# A nanobody against a DUF86 domain-containing protein

The surface this nanobody covers is mostly helical, with a few loop residues, and mixes hydrophobic side chains with acidic and other polar ones. It belongs to a DUF86 domain-containing protein from the Parcubacteria group. Every structure and verdict here is computed rather than measured, with binding judged from the predicted interfaces.

Target sequence: MKKDNTLYLRNIIDKAGEALSFCAGVTLPDFLQNNMIQSAVVMKLIVIGEEARKLPHEITDSIDLPWRMIMGFRNMAVHEYFNLDLGQVWVTVQEDLPELIRKSKKYLESTATQ

Starting nanobody: DVQLVESGGGSVQAGGSLRLSCAASGRTLSDYAVAWFRQAPGKEREFVVAIVAKYDVPSYADSVKGRFTISVDNAKDTVYLQMNSLKPEDTAVYYCAAVLLGRFLYENSVYWGLGTQVTVSS

Numbering runs sequentially along each chain, without an antibody scheme. At the start, the binder's CDR2 covers target L28, P29 and L32, while its framework residues F37, R45, F47 and W112 rest against target Y81, N83 and L84. CDR3 reaches from target H79 and Q88 to the acidic E95, D96 and E99.

Replacements are always in the binder. Each variant is compared with its parent, the best design so far.

## L101->F, R103->N, Y106->F

The calculation strongly disfavors L101->F with R103->N and Y106->F. In the parent, L101 lies against target G87 and Q88, Y106 touches target G72, and R103 forms salt bridges with target D96 and E99. Neutral asparagine cannot preserve that charge pairing, a plausible cost, but the variant has no reliable pose to show which replacement matters.

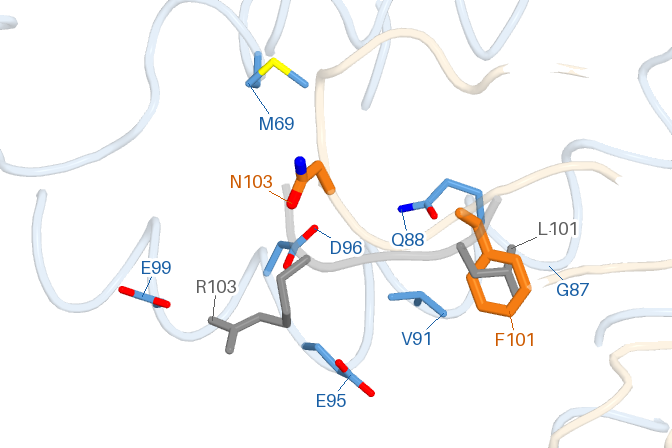
R103->N and L101->F are laid onto the parent's pose near target G87, Q88, E95, D96 and E99, with old side chains gray, new ones orange and target residues blue. Throughout, dashed lines are the polar contacts of just the one model drawn; the text counts only contacts that most of the models share.

## L101->Y, V110->A

Pairing L101->Y with V110->A is disfavored, and the binder adopts a different pose. Y101 keeps target G87 but trades Q88 for L32, D85 and L86. V110 packs on target H79 and L84, whereas A110 only grazes target Q33. A bulkier ring and a shortened hydrophobic side chain may together unsettle the original fit.

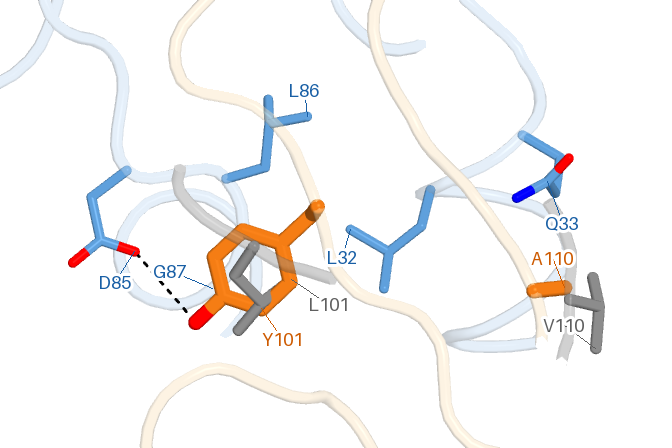
L101->Y and V110->A appear with target L32, Q33, D85, L86 and G87, the old binder laid onto the new pose.

## A35->L, S59->Q, A97->M

A35->L, S59->Q and A97->M are heavily disfavored as a set. The parent's A35 packs against target L84, A97 brushes the same leucine, and S59 meets target L32. All three replacements add bulk, so crowding could explain why no dependable complex emerges.

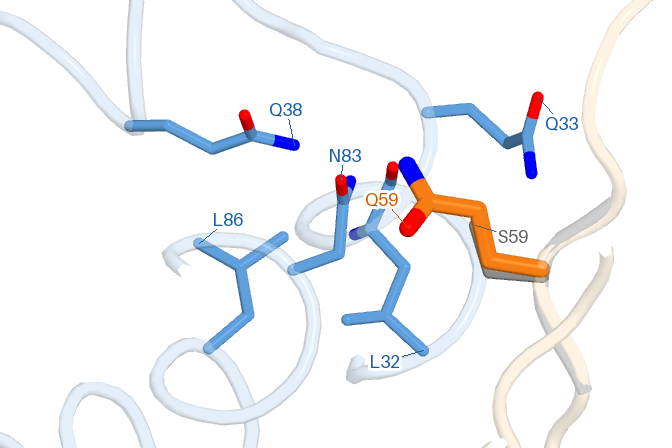
S59->Q is laid onto the parent's pose among target L32, Q33, N83 and L86.

## R103->G, V110->G

With R103->G and V110->G, the variant is strongly disfavored and its placement is uncertain. Glycine removes the arginine that pairs with the target's acidic patch and the valine that covers target H79 and L84. It also loosens the backbone, so lost contacts and a floppier CDR3 may both contribute.

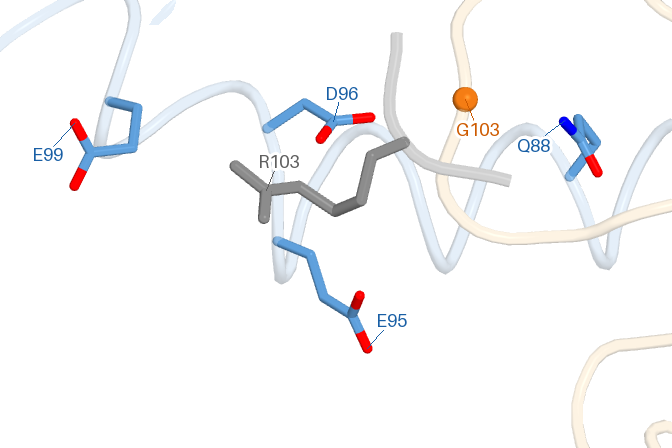
R103->G is shown beside target Q88, E95, D96 and E99.

## L100->D, F104->I, L105->E

The calculation disfavors L100->D, F104->I and L105->E by a wide margin, finding no trustworthy pose. The two leucines make only glancing contact, but F104 packs against target P66, I70, D96 and E99. Isoleucine lacks its broad, flat ring, and two new negative charges near an acidic surface probably add to the cost.

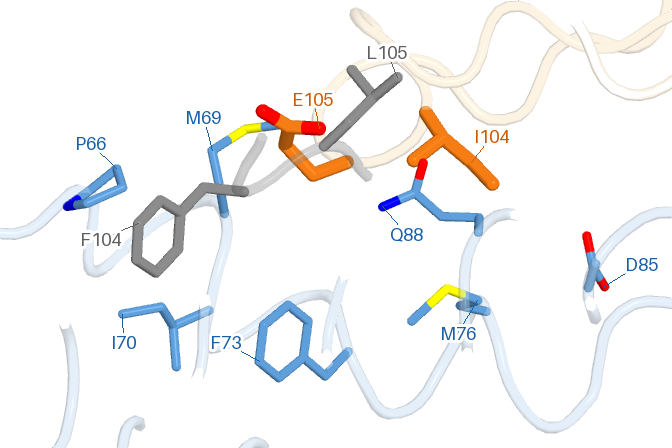
F104->I and L105->E are laid onto the parent's pose near target P66, M69, I70 and Q88.

## S59->G, A97->R

S59->G together with A97->R is sharply disfavored. Glycine gives up the small side chain beside target L32, while arginine puts a long, charged group where alanine just reaches target L84. That charge may be hard to accommodate, though the model is too uncertain to say. The starting design remains the parent.

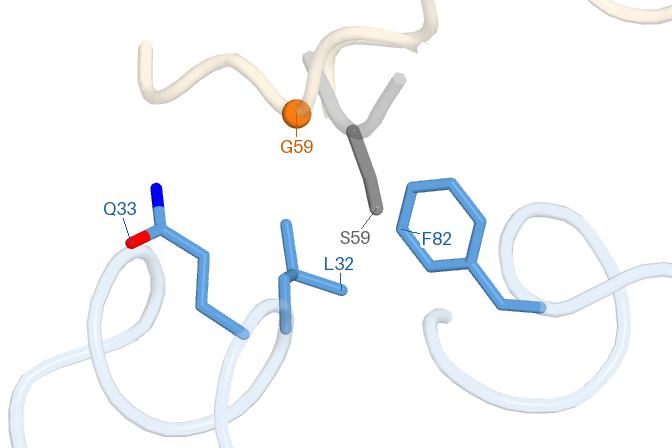
S59->G is shown near target L32, Q33 and F82.

## A33->M, K54->R, Y106->F

The combination of A33->M, K54->R and Y106->F is favored by the calculation. Where A33 scarcely reaches target L84, the longer methionine packs on both L84 and L86. Y106 touches target G72, but F106 settles among target F73, M76, Q88 and T92, perhaps because a ring without a hydroxyl is easier to bury. K54 skims target E95, and R54 makes no lasting contact.

Added hydrophobic packing is the likely gain, though no replacement is tested alone. Y106->F also appears in the first variant, so the outcome depends on its companions. All three replacements carry forward.

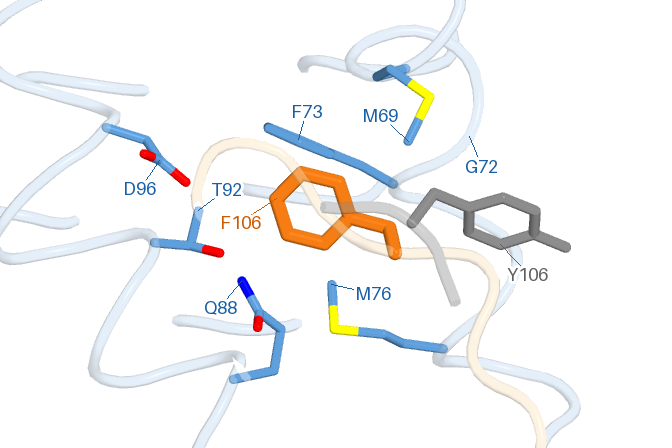
Y106->F is shown among target G72, F73, M76, Q88 and T92.

## V99->I, F106->P

V99->I with F106->P is strongly disfavored, leaving no well-defined complex. Isoleucine is a modest enlargement of the valine that touches target L84. Proline is more drastic: it removes the ring lying against target F73 and M76 and constrains the CDR3 backbone, making it the likelier cause.

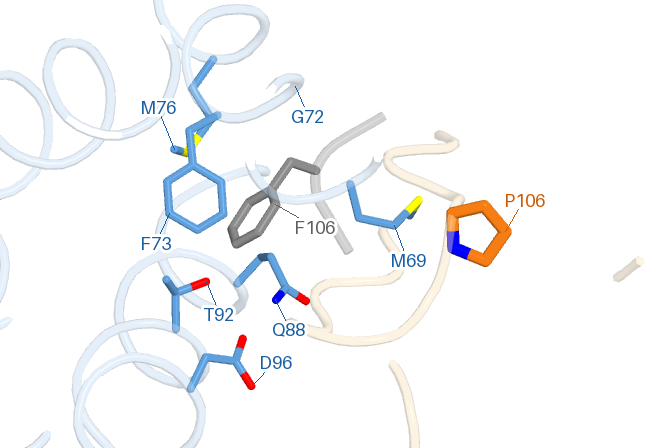
F106->P is laid onto the parent's pose near target F73, M76, Q88 and T92.

## G102->Q, L105->N

The calculation favors G102->Q with L105->N. Q102 keeps the backbone hydrogen bond that glycine makes to target Q88. The parent's L105 also bonds to Q88 through its backbone, whereas N105 packs on target M69. Nearby, binder L101 gains target V91, and binder R103 packs against target D96.

Neither new amide shows a side-chain hydrogen bond to the target, so the benefit may come from how the loop sits. This variant becomes the parent.

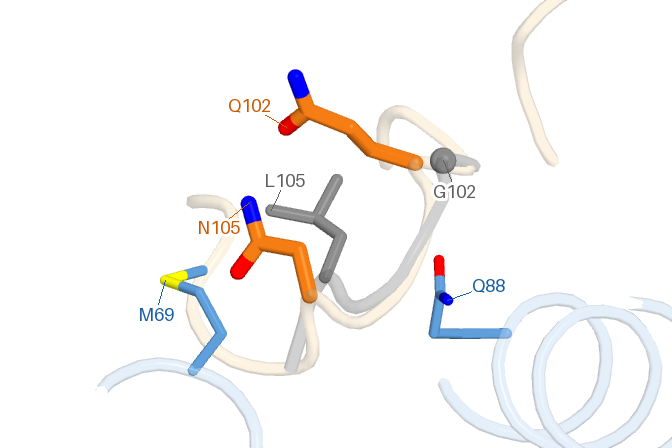
G102->Q and L105->N are shown with target M69 and Q88.

## L101->A, N105->T

L101->A and N105->T leave the design heavily disfavored, with no credible pose. Alanine is too short to reproduce leucine's coverage of target G87, Q88 and V91. Threonine, branched close to the backbone, might also bend the loop differently from the asparagine beside target M69.

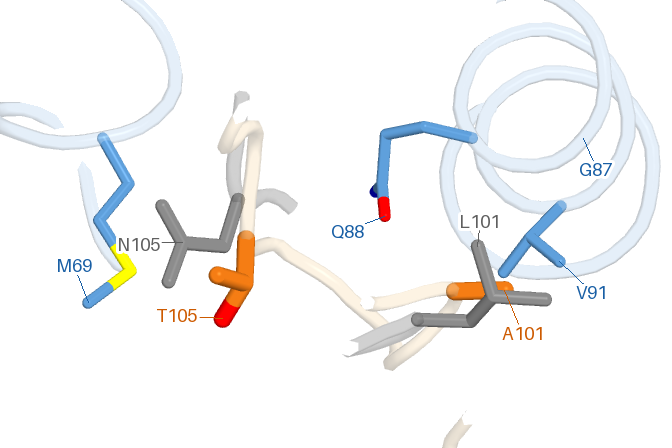
L101->A and N105->T are shown near target M69, G87, Q88 and V91.

## M33->V, V99->R, F104->P

Combining M33->V, V99->R and F104->P is strongly disfavored, and the binder cannot be placed reliably. The first two alter residues touching target L84. F104 covers target L65, P66, I70, D96 and E99 and hydrogen-bonds to D96 through its backbone. Proline has neither an aromatic ring nor a backbone NH, so it could undo both kinds of contact.

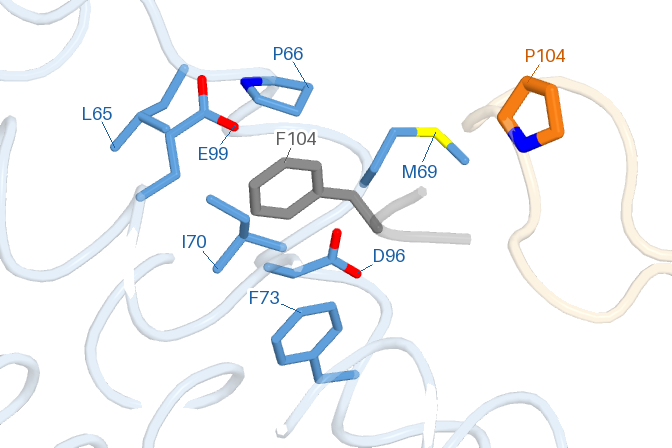
F104->P is laid onto the parent's pose among target L65, P66, I70, D96 and E99.

## V99->P, F104->Y, F106->H

The calculation comes down hard against V99->P, F104->Y and F106->H, and offers no convincing pose. The parent's F106 lies among target L45, F73, M76, Q88, V89 and T92, a largely nonpolar setting. Tyrosine and histidine keep rings but add polar atoms that may be costly to bury, while proline could distort the loop beside target L84.

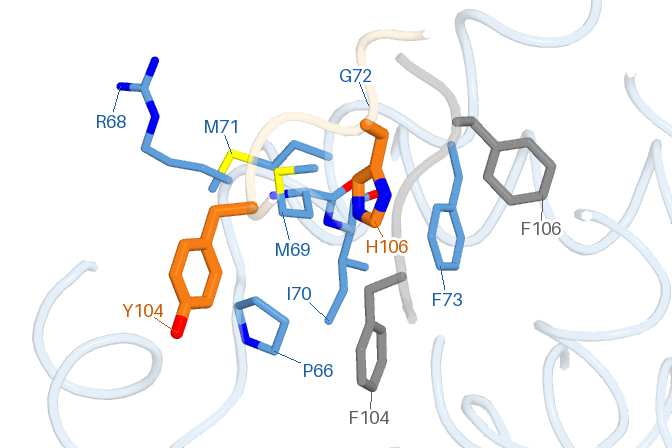
F104->Y and F106->H are laid onto the parent's pose near target P66, M69, I70 and F73.

## P58->I, Q102->Y

P58->I plus Q102->Y is disfavored by a large margin, and the pose becomes uncertain. P58 hardly meets target L32, and Q102 holds target Q88 through its backbone, a bond tyrosine could in principle keep. These contacts do not explain the result.

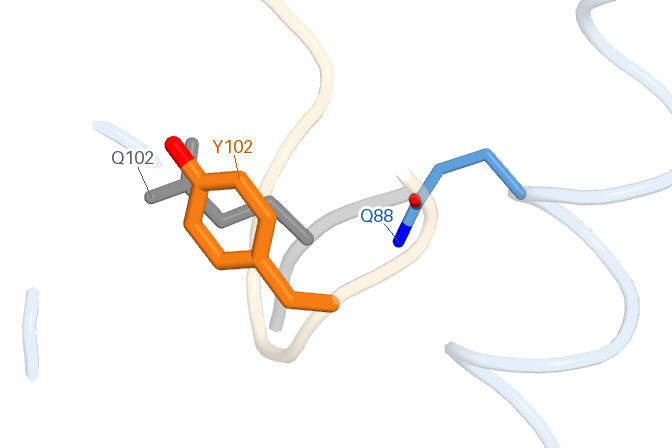
Q102->Y is shown beside target Q88.

## F104->P, N105->L, F106->T

A variant carrying F104->P, N105->L and F106->T is strongly disfavored. Leucine, replacing the asparagine on target M69, merely restores a residue that earlier parents tolerate. The loss of both rings, one against target P66 and I70 and the other against F73 and M76, better accounts for the absence of a settled pose.

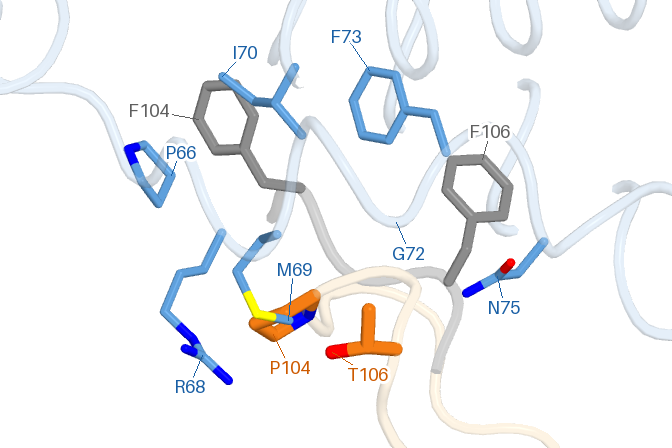
F104->P and F106->T are laid onto the parent's pose near target P66, I70, G72 and F73.

## V99->W, N105->I

V99->W with N105->I is also sharply disfavored, with no dependable placement. Tryptophan puts a wide, rigid ring where valine meets target L84, and isoleucine replaces the amide beside target M69 with a branched hydrocarbon. Both add hydrophobic surface, but their shapes may not fit.

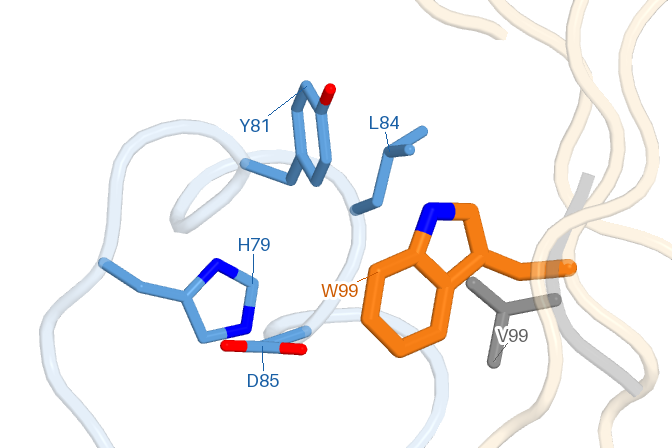
V99->W is shown near target H79, Y81, L84 and D85.

## M33->V, V99->R, F106->L

The calculation strongly disfavors M33->V, V99->R and F106->L, and the pose shifts. V33 keeps target L84 but loses L86. R99 also keeps L84, adding contact with target Q88 and a salt bridge to target D85. L106 only grazes target M69, abandoning phenylalanine's site. Binder R103 stops packing on target D96, and binder N105 leaves M69. The lost packing appears to outweigh the new charge pair.

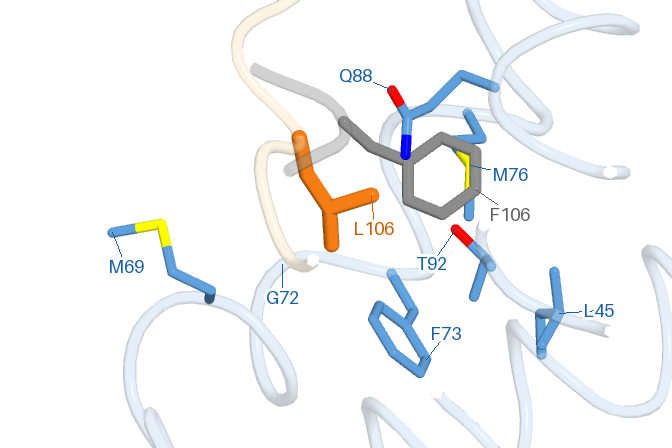
F106->L is shown among target L45, M69, F73, M76, Q88 and T92.

## V99->R, N108->S

V99->R with N108->S is favored by the calculation. Like valine, arginine packs on target L84, but its charged tip also hydrogen-bonds to target H79 and pairs with target D85. Position 108 has no steady contact before or after. Binder A35 regains target L84 and binder E107 packs on target G72, while binder L101 loses target V91.

Arginine probably supplies the gain, although serine's effect is not separated from it. Here M33, F104 and F106 are all intact, which suggests that the earlier R99 variants suffer from their other replacements. Both replacements are kept.

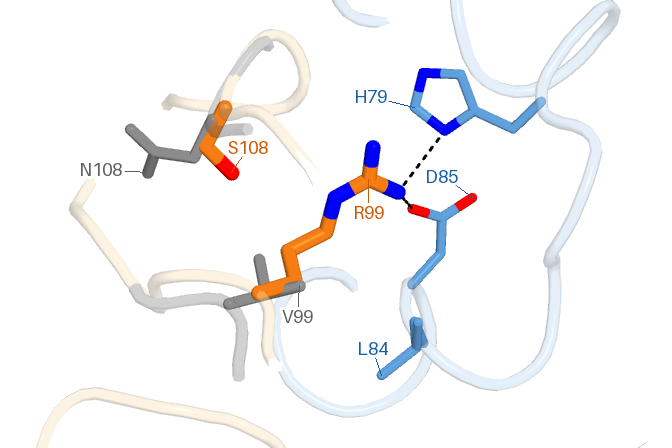
V99->R and N108->S are shown with target H79, L84 and D85.

## The resulting design

This variant is the best overall. It carries A33->M, K54->R, V99->R, G102->Q, L105->N, Y106->F and N108->S. The calculation strongly favors it over the start, and its predicted interface is confident.

Final sequence: DVQLVESGGGSVQAGGSLRLSCAASGRTLSDYMVAWFRQAPGKEREFVVAIVARYDVPSYADSVKGRFTISVDNAKDTVYLQMNSLKPEDTAVYYCAARLLQRFNFESSVYWGLGTQVTVSS

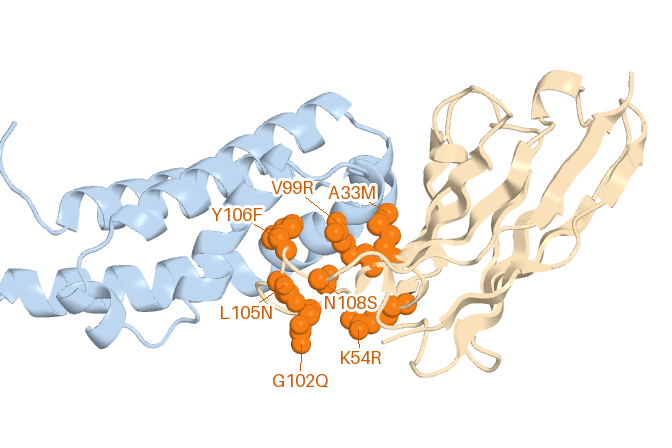
The whole final complex has the target in pale blue, the binder in pale orange, and side chains that differ from the start as orange spheres.

## What this target wants from a binder

The predictions favor two phenylalanines in CDR3: F104 against target P66, I70 and F73, and F106 among target L45, F73, M76, V89 and T92. They also favor arginines facing acidic residues, with binder R103 at target E95, D96 and E99, and binder R99 at target D85.

Around target L84, the preferred designs use nonpolar side chains from binder M33, A35, F37 and V110. Binder L101 covers target G87 and Q88, the backbone at 102 bonds to Q88, and N105 rests on target M69. CDR2 and the framework keep their packing on target L28, P29, L32, Y81 and N83.

The predictions argue against removing either phenylalanine, making those rings more polar, or losing the charge at 103. Prolines or added acids in the contacting part of CDR3, shortened side chains at 101 or 110, and extra bulk at 35 or 97 also occur only in disfavored variants. Because every variant combines replacements, these preferences are inferences from combinations, and real binding remains untested.